Engineer: The target is a single-stranded DNA-binding protein from Coriobacteriia: MSINKVLISGNLTRDPELRATASGMPVLGLGVAVNDRRKNQSTGDWEDFPNFIDCTMFGSRAESVANFLSKGSKVAIEGKLRWSQWERDGQKRSKIEVIIDEIEFLSSRDSSAHASHVKDIEIPEAPAITVYDEDIPF

The starting design is an 82-residue minibinder: SQHELAEADRRVARLLSRFEEAYGYLLPVHMAIYEFLVAQFGAGAPITREFRARARHQLYDLQDTIRGLRRRLARIRRARAQ

Predicted complex (target, then binder):
Amino acid sequence: MSINKVLISGNLTRDPELRATASGMPVLGLGVAVNDRRKNQSTGDWEDFPNFIDCTMFGSRAESVANFLSKGSKVAIEGKLRWSQWERDGQKRSKIEVIIDEIEFLSSRDSSAHASHVKDIEIPEAPAITVYDEDIPF
Amino acid sequence: SQHELAEADRRVARLLSRFEEAYGYLLPVHMAIYEFLVAQFGAGAPITREFRARARHQLYDLQDTIRGLRRRLARIRRARAQ
Repeated sequence: MSINKVLISGNLTRDPELRATASGMPVLGLGVAVNDRRKNQSTGDWEDFPNFIDCTMFGSRAESVANFLSKGSKVAIEGKLRWSQWERDGQKRSKIEVIIDEIEFLSSRDSSAHASHVKDIEIPEAPAITVYDEDIPF
Repeated sequence: SQHELAEADRRVARLLSRFEEAYGYLLPVHMAIYEFLVAQFGAGAPITREFRARARHQLYDLQDTIRGLRRRLARIRRARAQ
């Protein structure tokens, strides 16, 4: 058995596309921008450099997840790569996509979430953990 | 419902575990690469500085994802306790 595992996070590039197979199984299509950063050689500034990743989820969970997602939603995904091949006009075409095993959204669907992000929910934040700057030792 | 909350707990906890494991693997790998670049080219060399900036950005993004999943799990567990 070969190893095939993908962990990605990013933002949806479009509204989710929900379809069904001939047998009625839900199929959810997502485009995810997985952001990287690159130095712009002309300006010297660091800027976003997204990788656009096609993701597909099958089954009843895909249908329920679609209700909570829209363009711009931030998601965390666990899945695997799938290669597909087909012919069109006598030519072979192929793609690689992520087949989603698990997905969770990390931001509220509600647009008022911008304001509610400041809901200082719980200060008893992990004590002692200004962690992120100190957790990267280089 | 409590049934739905229990299912969500399992899903989020599992996904969080995957991202935490990825961080635990990727941090030492990035550190080893950085140490190699410092040894080969020096800390001030463009290749070393650019790697460091990119690596730190990626690791901070991963930390943010983990933090988001932890918050989500905590909310689920509080709801389950009520």

Where do they meet?

Analyst: The binder's first helix lies against target strands bearing Leu7, Ala76, Glu78 and Glu104. Its second helix reaches target Arg37 and Trp46, and both helices touch the target's tail, which ends in Ile136, Pro137 and Phe138. Every structure and change in binding here is computed, and none is measured.

Engineer: With that design as the template, what do the binder mutations Met31→Gly and Glu50→Ser do together?

Analyst: Computed binding goes down sharply, and no reliable pose emerges. In the template, Met31 packs against target Pro137 and Phe138, and Glu50 against target Trp46. Both replacements remove side-chain bulk, and glycine can also loosen a helix, so either could be responsible.

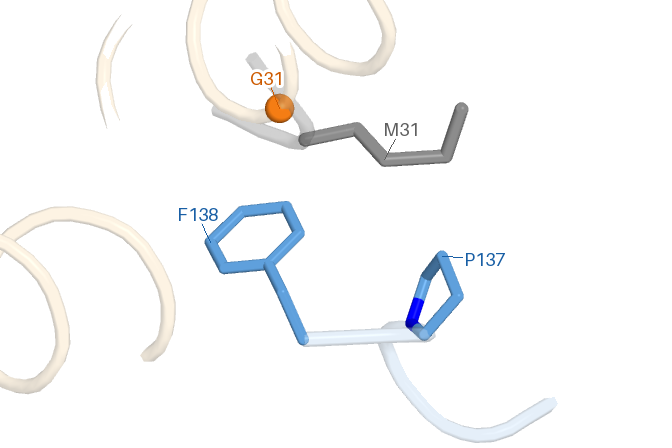
Met31→Gly near target Pro137 and Phe138, with the old side chain in gray, the new in orange and target residues in blue. These views use one predicted model apiece and draw its polar contacts as dashes; the text counts only contacts that most of the models share.

Engineer: What about Arg18→Lys?

Analyst: It is predicted to be neutral, so the template stays. Lysine keeps arginine's salt bridge to target Glu78 and its packing on Leu7, though it sits near the like-charged target Lys5. Binder Arg67 also gains a salt bridge to target Asp133. Either long, positive side chain seems to serve.

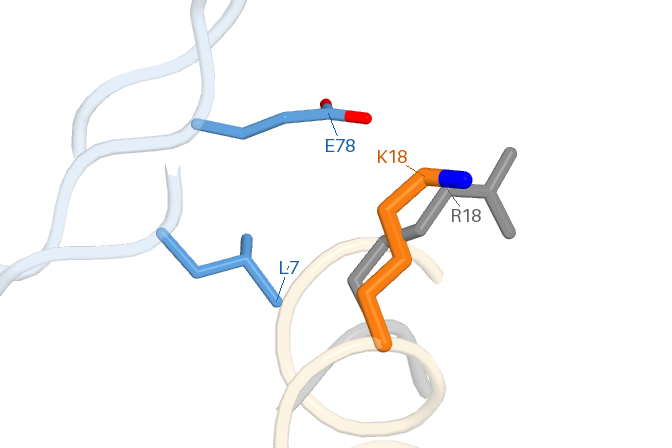
Arg18→Lys beside target Leu7 and Glu78.

Engineer: And Arg67→Asn?

Analyst: Computed binding is essentially unchanged, and the mutation is not kept. Arginine rests on target Tyr132, while asparagine touches both Tyr132 and Val131, suggesting that this contact needs no positive charge.

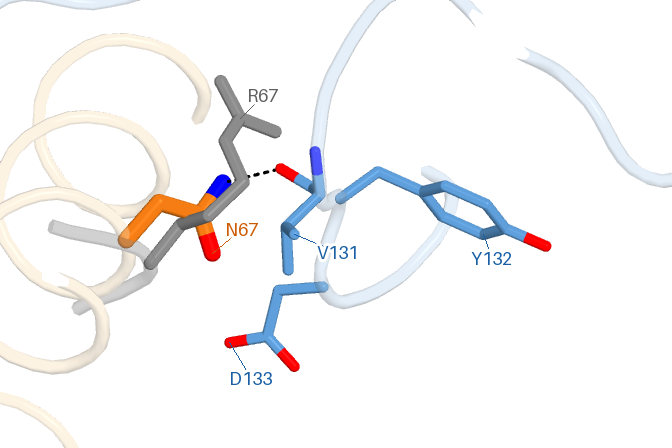
Arg67→Asn with target Val131, Tyr132 and Asp133.

Engineer: How does a candidate with Phe19→His and Arg67→Glu fare?

Analyst: It is predicted to be strongly deleterious, with no dependable placement on the target. Phe19 normally covers the nonpolar target residues Leu7, Ile8 and Ala76, which probably suit polar histidine less well. Glu67 might also be repelled by the acidic tail, so the blame cannot be assigned.

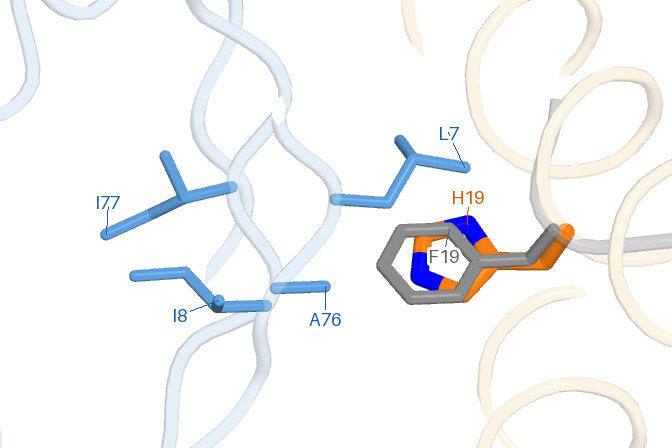
Phe19→His near target Leu7, Ile8 and Ala76, with the variant laid onto the template's pose.

Engineer: Suppose we combine Leu15→Asn and Leu27→Met.

Analyst: That is expected to reduce affinity greatly, and the pose becomes uncertain. Leu15 lies against target Ala76, Glu78 and Glu104, and Leu27 against target Pro137. Methionine stays hydrophobic, whereas asparagine puts a polar amide into a packed spot. That makes Asn15 the likelier cause, though it is not isolated.

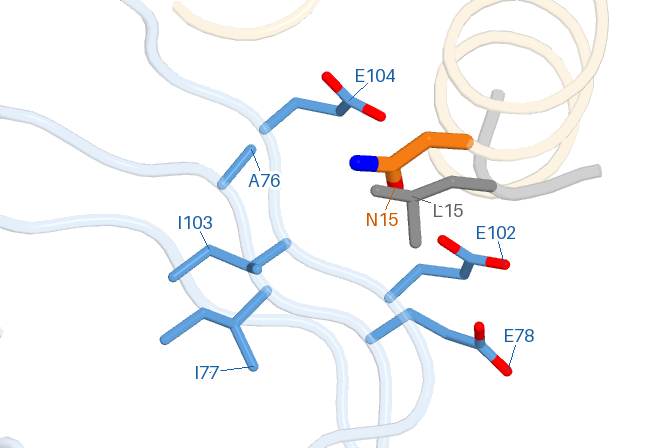
Leu15→Asn near target Ala76, Glu78 and Glu104.

Engineer: What comes of Gln58→Tyr with Gln63→Leu?

Analyst: The pair is computed to be favorable and enters the template. Gln58 only grazes target Asp36, and Tyr58 has no consistent contact here. Position 63 shifts from target Tyr132 to Glu134, and binder Tyr60 gains a hydrogen bond to the backbone of target Ile136. The tail may sit better, but neither mutation can take sole credit.

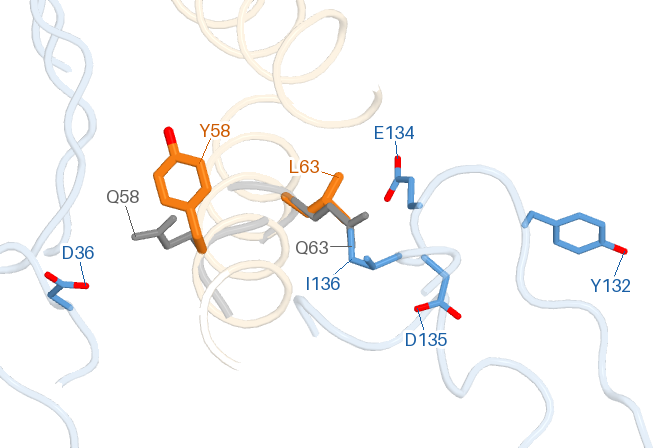
Gln63→Leu and Gln58→Tyr with target Asp36, Tyr132, Glu134 and Ile136.

Engineer: What does Tyr34→Lys do to this template?

Analyst: Computed binding drops steeply, leaving no trustworthy pose, so Tyr34 stays. Its ring packs against target Phe138. Lysine replaces that broad surface with a flexible, charged chain, presumably a poor wall for the pocket around the phenylalanine.

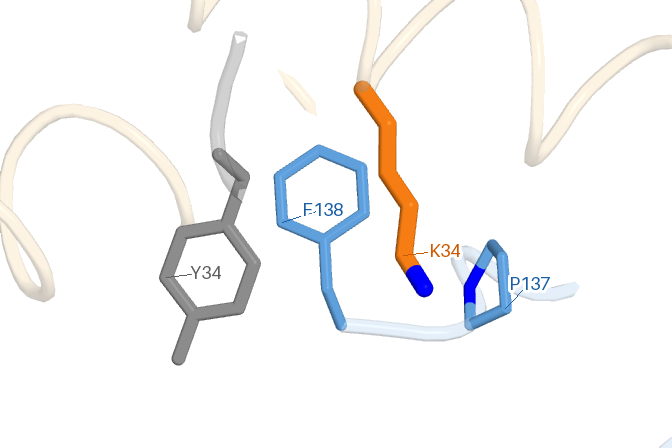
Tyr34→Lys near target Pro137 and Phe138, with the variant laid onto the template's pose.

Engineer: How about Met31→Leu plus Arg71→Asp?

Analyst: Together they are predicted to be neutral and are not carried forward. Leu31 still meets target Phe138 but no longer Pro137, and binder His30 loses its contact with Phe138. Asp71 gives up arginine's hydrogen bond to the backbone of target Ser107. Those losses appear tolerable, perhaps because position 31 remains hydrophobic.

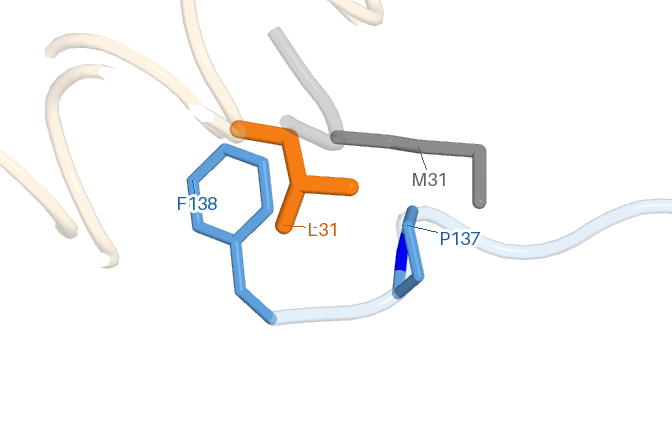
Met31→Leu beside target Pro137 and Phe138.

Engineer: And Leu15→Gly with Leu59→Met?

Analyst: They are computed to be highly unfavorable, and the binder finds no convincing position. Glycine removes the side chain that lies on target Ala76, Glu78 and Glu104, while Met59 alters a residue packed against target Ile136 and Phe138. Suspicion again falls on losing Leu15, but again a second mutation clouds the inference.

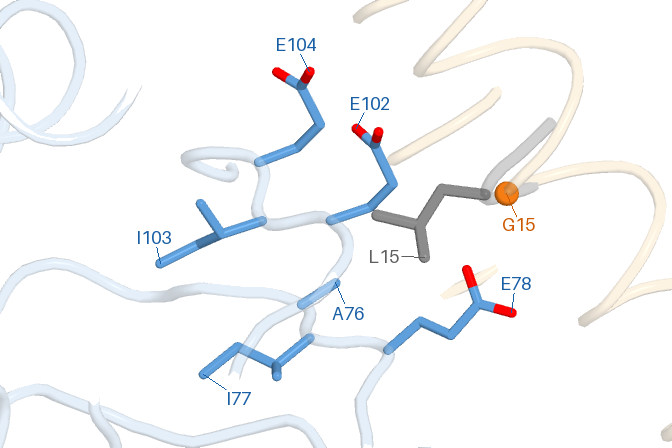
Leu15→Gly near target Ala76, Glu78 and Glu104, with the variant laid onto the template's pose.

Engineer: What happens with Met31→Gln alone?

Analyst: It is expected to reduce affinity drastically, with no well-defined complex. Glutamine is about methionine's size, but brings a polar amide to the spot facing target Pro137 and Phe138. Since leucine is tolerated and the glycine candidate is not, this position appears to need nonpolar bulk. Met31 remains.

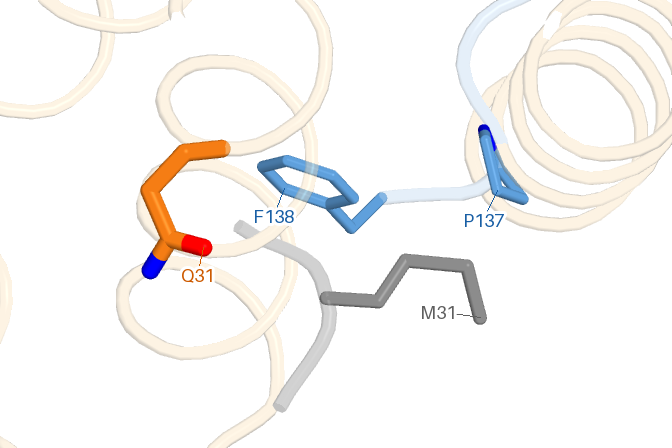
Met31→Gln near target Pro137 and Phe138, with the variant laid onto the template's pose.

Engineer: What about His57→Phe, on the second helix?

Analyst: It is predicted to be beneficial, and Phe57 joins the template. Histidine touches only target Arg37, whereas phenylalanine spreads across Asn35, Asp36 and Arg37. Binder Arg54 gains a salt bridge to target Asp36 and a hydrogen bond to the Arg37 backbone, although binder Tyr60 loses its bond to target Ile136. The larger ring probably seats the helix more snugly.

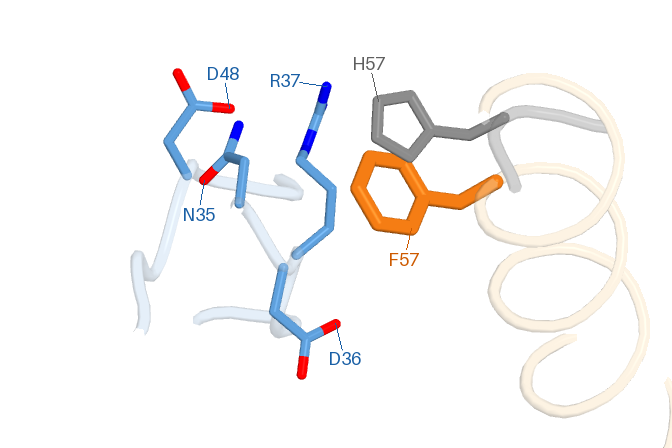
His57→Phe with target Asn35, Asp36 and Arg37.

Engineer: And Phe57→Arg from there?

Analyst: Computed binding goes down a long way, so phenylalanine stays. Arginine packs on target Arg37 and Trp46 and hydrogen-bonds to the Arg37 backbone, but it leaves Asn35 and Asp36 and brings like charges together. Binder Arg54 loses both its new bonds, and binder Glu50 comes off Trp46. Repulsion from Arg37 plausibly unsettles the patch.

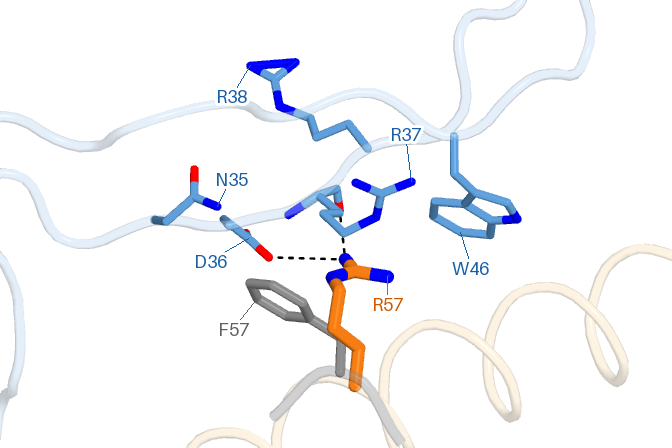
Phe57→Arg with target Asn35, Asp36, Arg37 and Trp46.

Engineer: What does the charge reversal Arg11→Glu do?

Analyst: It is computed to be unfavorable and is dropped. Arg11 sits near the like-charged target Arg61, but packs on Glu102 and forms a salt bridge with Glu104. Glutamate pairs with Arg61 instead, loses the Glu102 contact and faces Glu104 with the same charge. The acidic neighbors seem to outweigh the basic one.

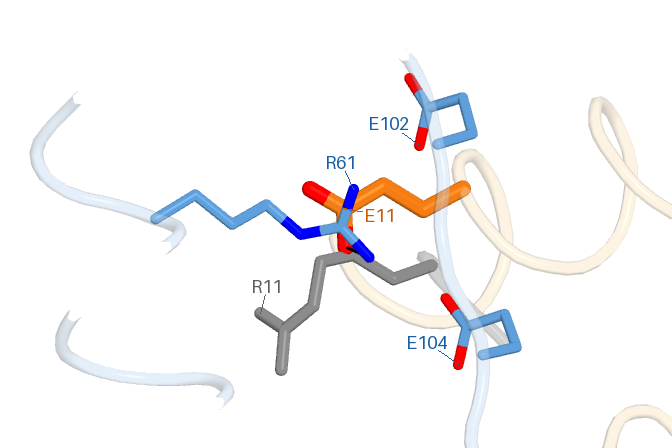
Arg11→Glu among target Arg61, Glu102 and Glu104.

Engineer: How do Phe19→Leu and Phe57→Tyr fare together?

Analyst: They are predicted to be severely deleterious, and the pose is no longer credible. Leucine offers less surface to target Leu7 and Ala76, while tyrosine adds a hydroxyl near target Asn35, Asp36 and Arg37. Both look conservative, and with no new contacts to inspect, the cause remains open.

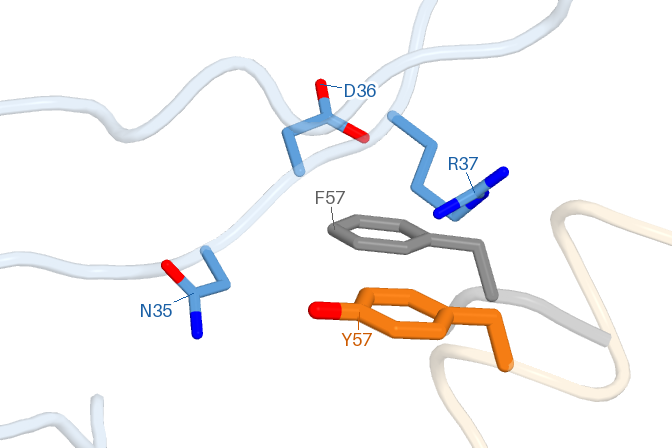
Phe57→Tyr near target Asn35, Asp36 and Arg37.

Engineer: What about Phe57→Asn with Ala74→Leu?

Analyst: This candidate is expected to reduce affinity, so the template holds. Asparagine reaches only target Arg37, and binder Arg54 loses its salt bridge to target Asp36. Position 74 has no lasting target contact in either form, which points toward the missing ring without proving it.

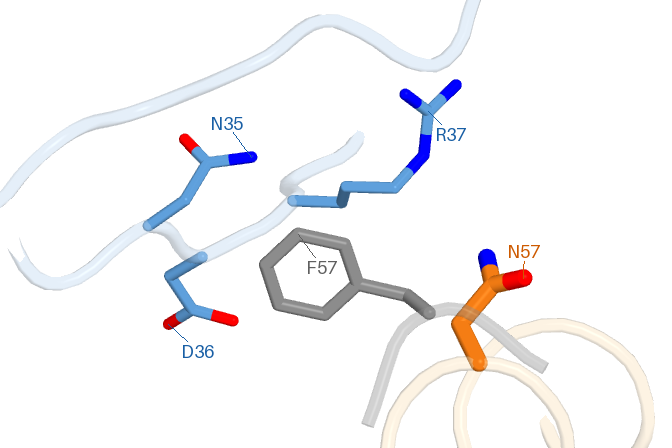
Phe57→Asn beside target Asn35, Asp36 and Arg37.

Engineer: And Arg78→Lys?

Analyst: That is predicted to be neutral and is left out. Neither side chain holds a contact with the target, and the charge is preserved, so there is little to alter.

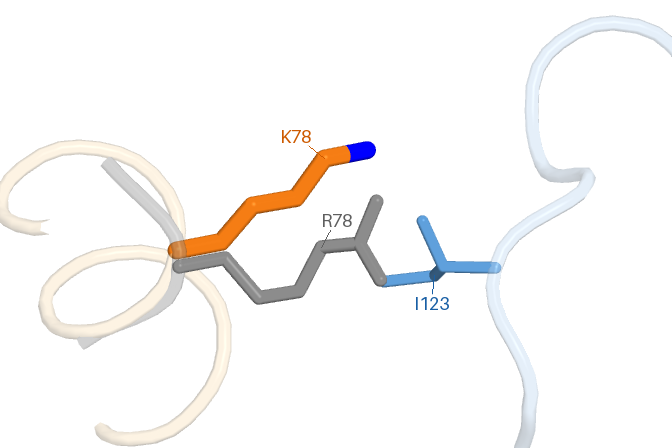
Arg78→Lys with target Ile123, the old binder laid onto the new pose.

Engineer: What do Val12→Ala and Arg67→Ala do?

Analyst: Computed binding goes up, and both are kept. Ala12 still packs on target Glu104. In the template Arg67 merely brushes target Val131, Asp133 and Glu134, and alanine makes no regular contact. Binder Leu15 gains packing on target Ile103, and binder Tyr60 regains its hydrogen bond to the target Ile136 backbone. Smaller, helix-friendly side chains may let the binder settle, though their separate shares are unknown.

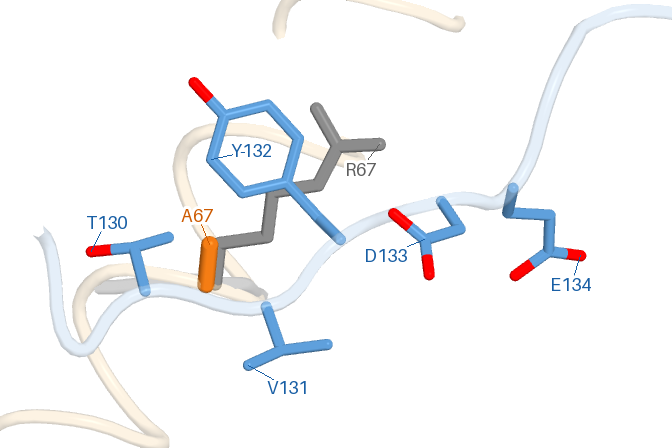
Arg67→Ala near target Val131, Asp133 and Glu134.

Engineer: Which design is best overall?

Analyst: That last candidate, which carries Val12→Ala, His57→Phe, Gln58→Tyr, Gln63→Leu and Arg67→Ala: SQHELAEADRRAARLLSRFEEAYGYLLPVHMAIYEFLVAQFGAGAPITREFRARARFYLYDLLDTIAGLRRRLARIRRARAQ

It is expected to bind far better than the starting design, and its interface is confidently modelled. In this complex binder Tyr58 does engage the target, hydrogen-bonding to Asp36.

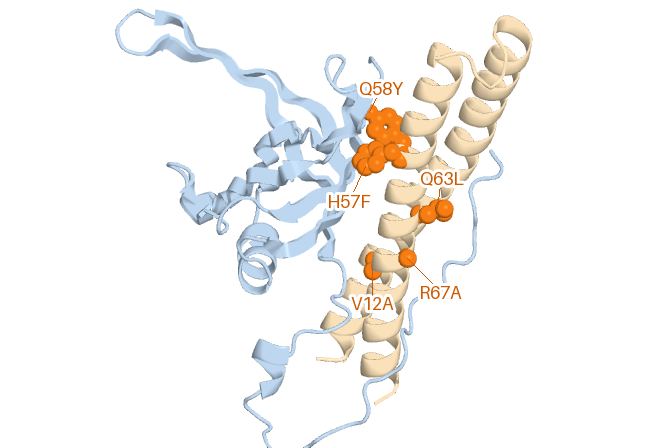
The whole final complex, with the target in pale blue, the binder in pale orange and side chains that differ from the start as orange spheres.

Engineer: So what does this target want from a binder?

Analyst: The predictions favor a hydrophobic pocket for the target's Pro137 and Phe138, with methionine or leucine at binder position 31 and tyrosine at 34. Binder Leu27 and Leu59 also line the tail, and Tyr60 bonds to its backbone. Against the target's strands, they favor keeping binder Leu15 and Phe19, though that evidence comes only from paired mutations.

Beside those, they favor positive side chains facing the target's glutamates: arginine at 11, and arginine or lysine at 18. At 57, phenylalanine does best against target Asn35, Asp36 and Arg37. Tyr58 with Leu63, and Ala12 with Ala67, are favored as pairs, while binder positions 67 and 78 seem not to need arginine.

They argue against glutamine at 31 or lysine at 34 in the tail pocket, glutamate at 11, and arginine at 57 beside the target's own Arg37. Less certainly, they also disfavor shrinking the side chains at 15, 19 and 57 or making them polar.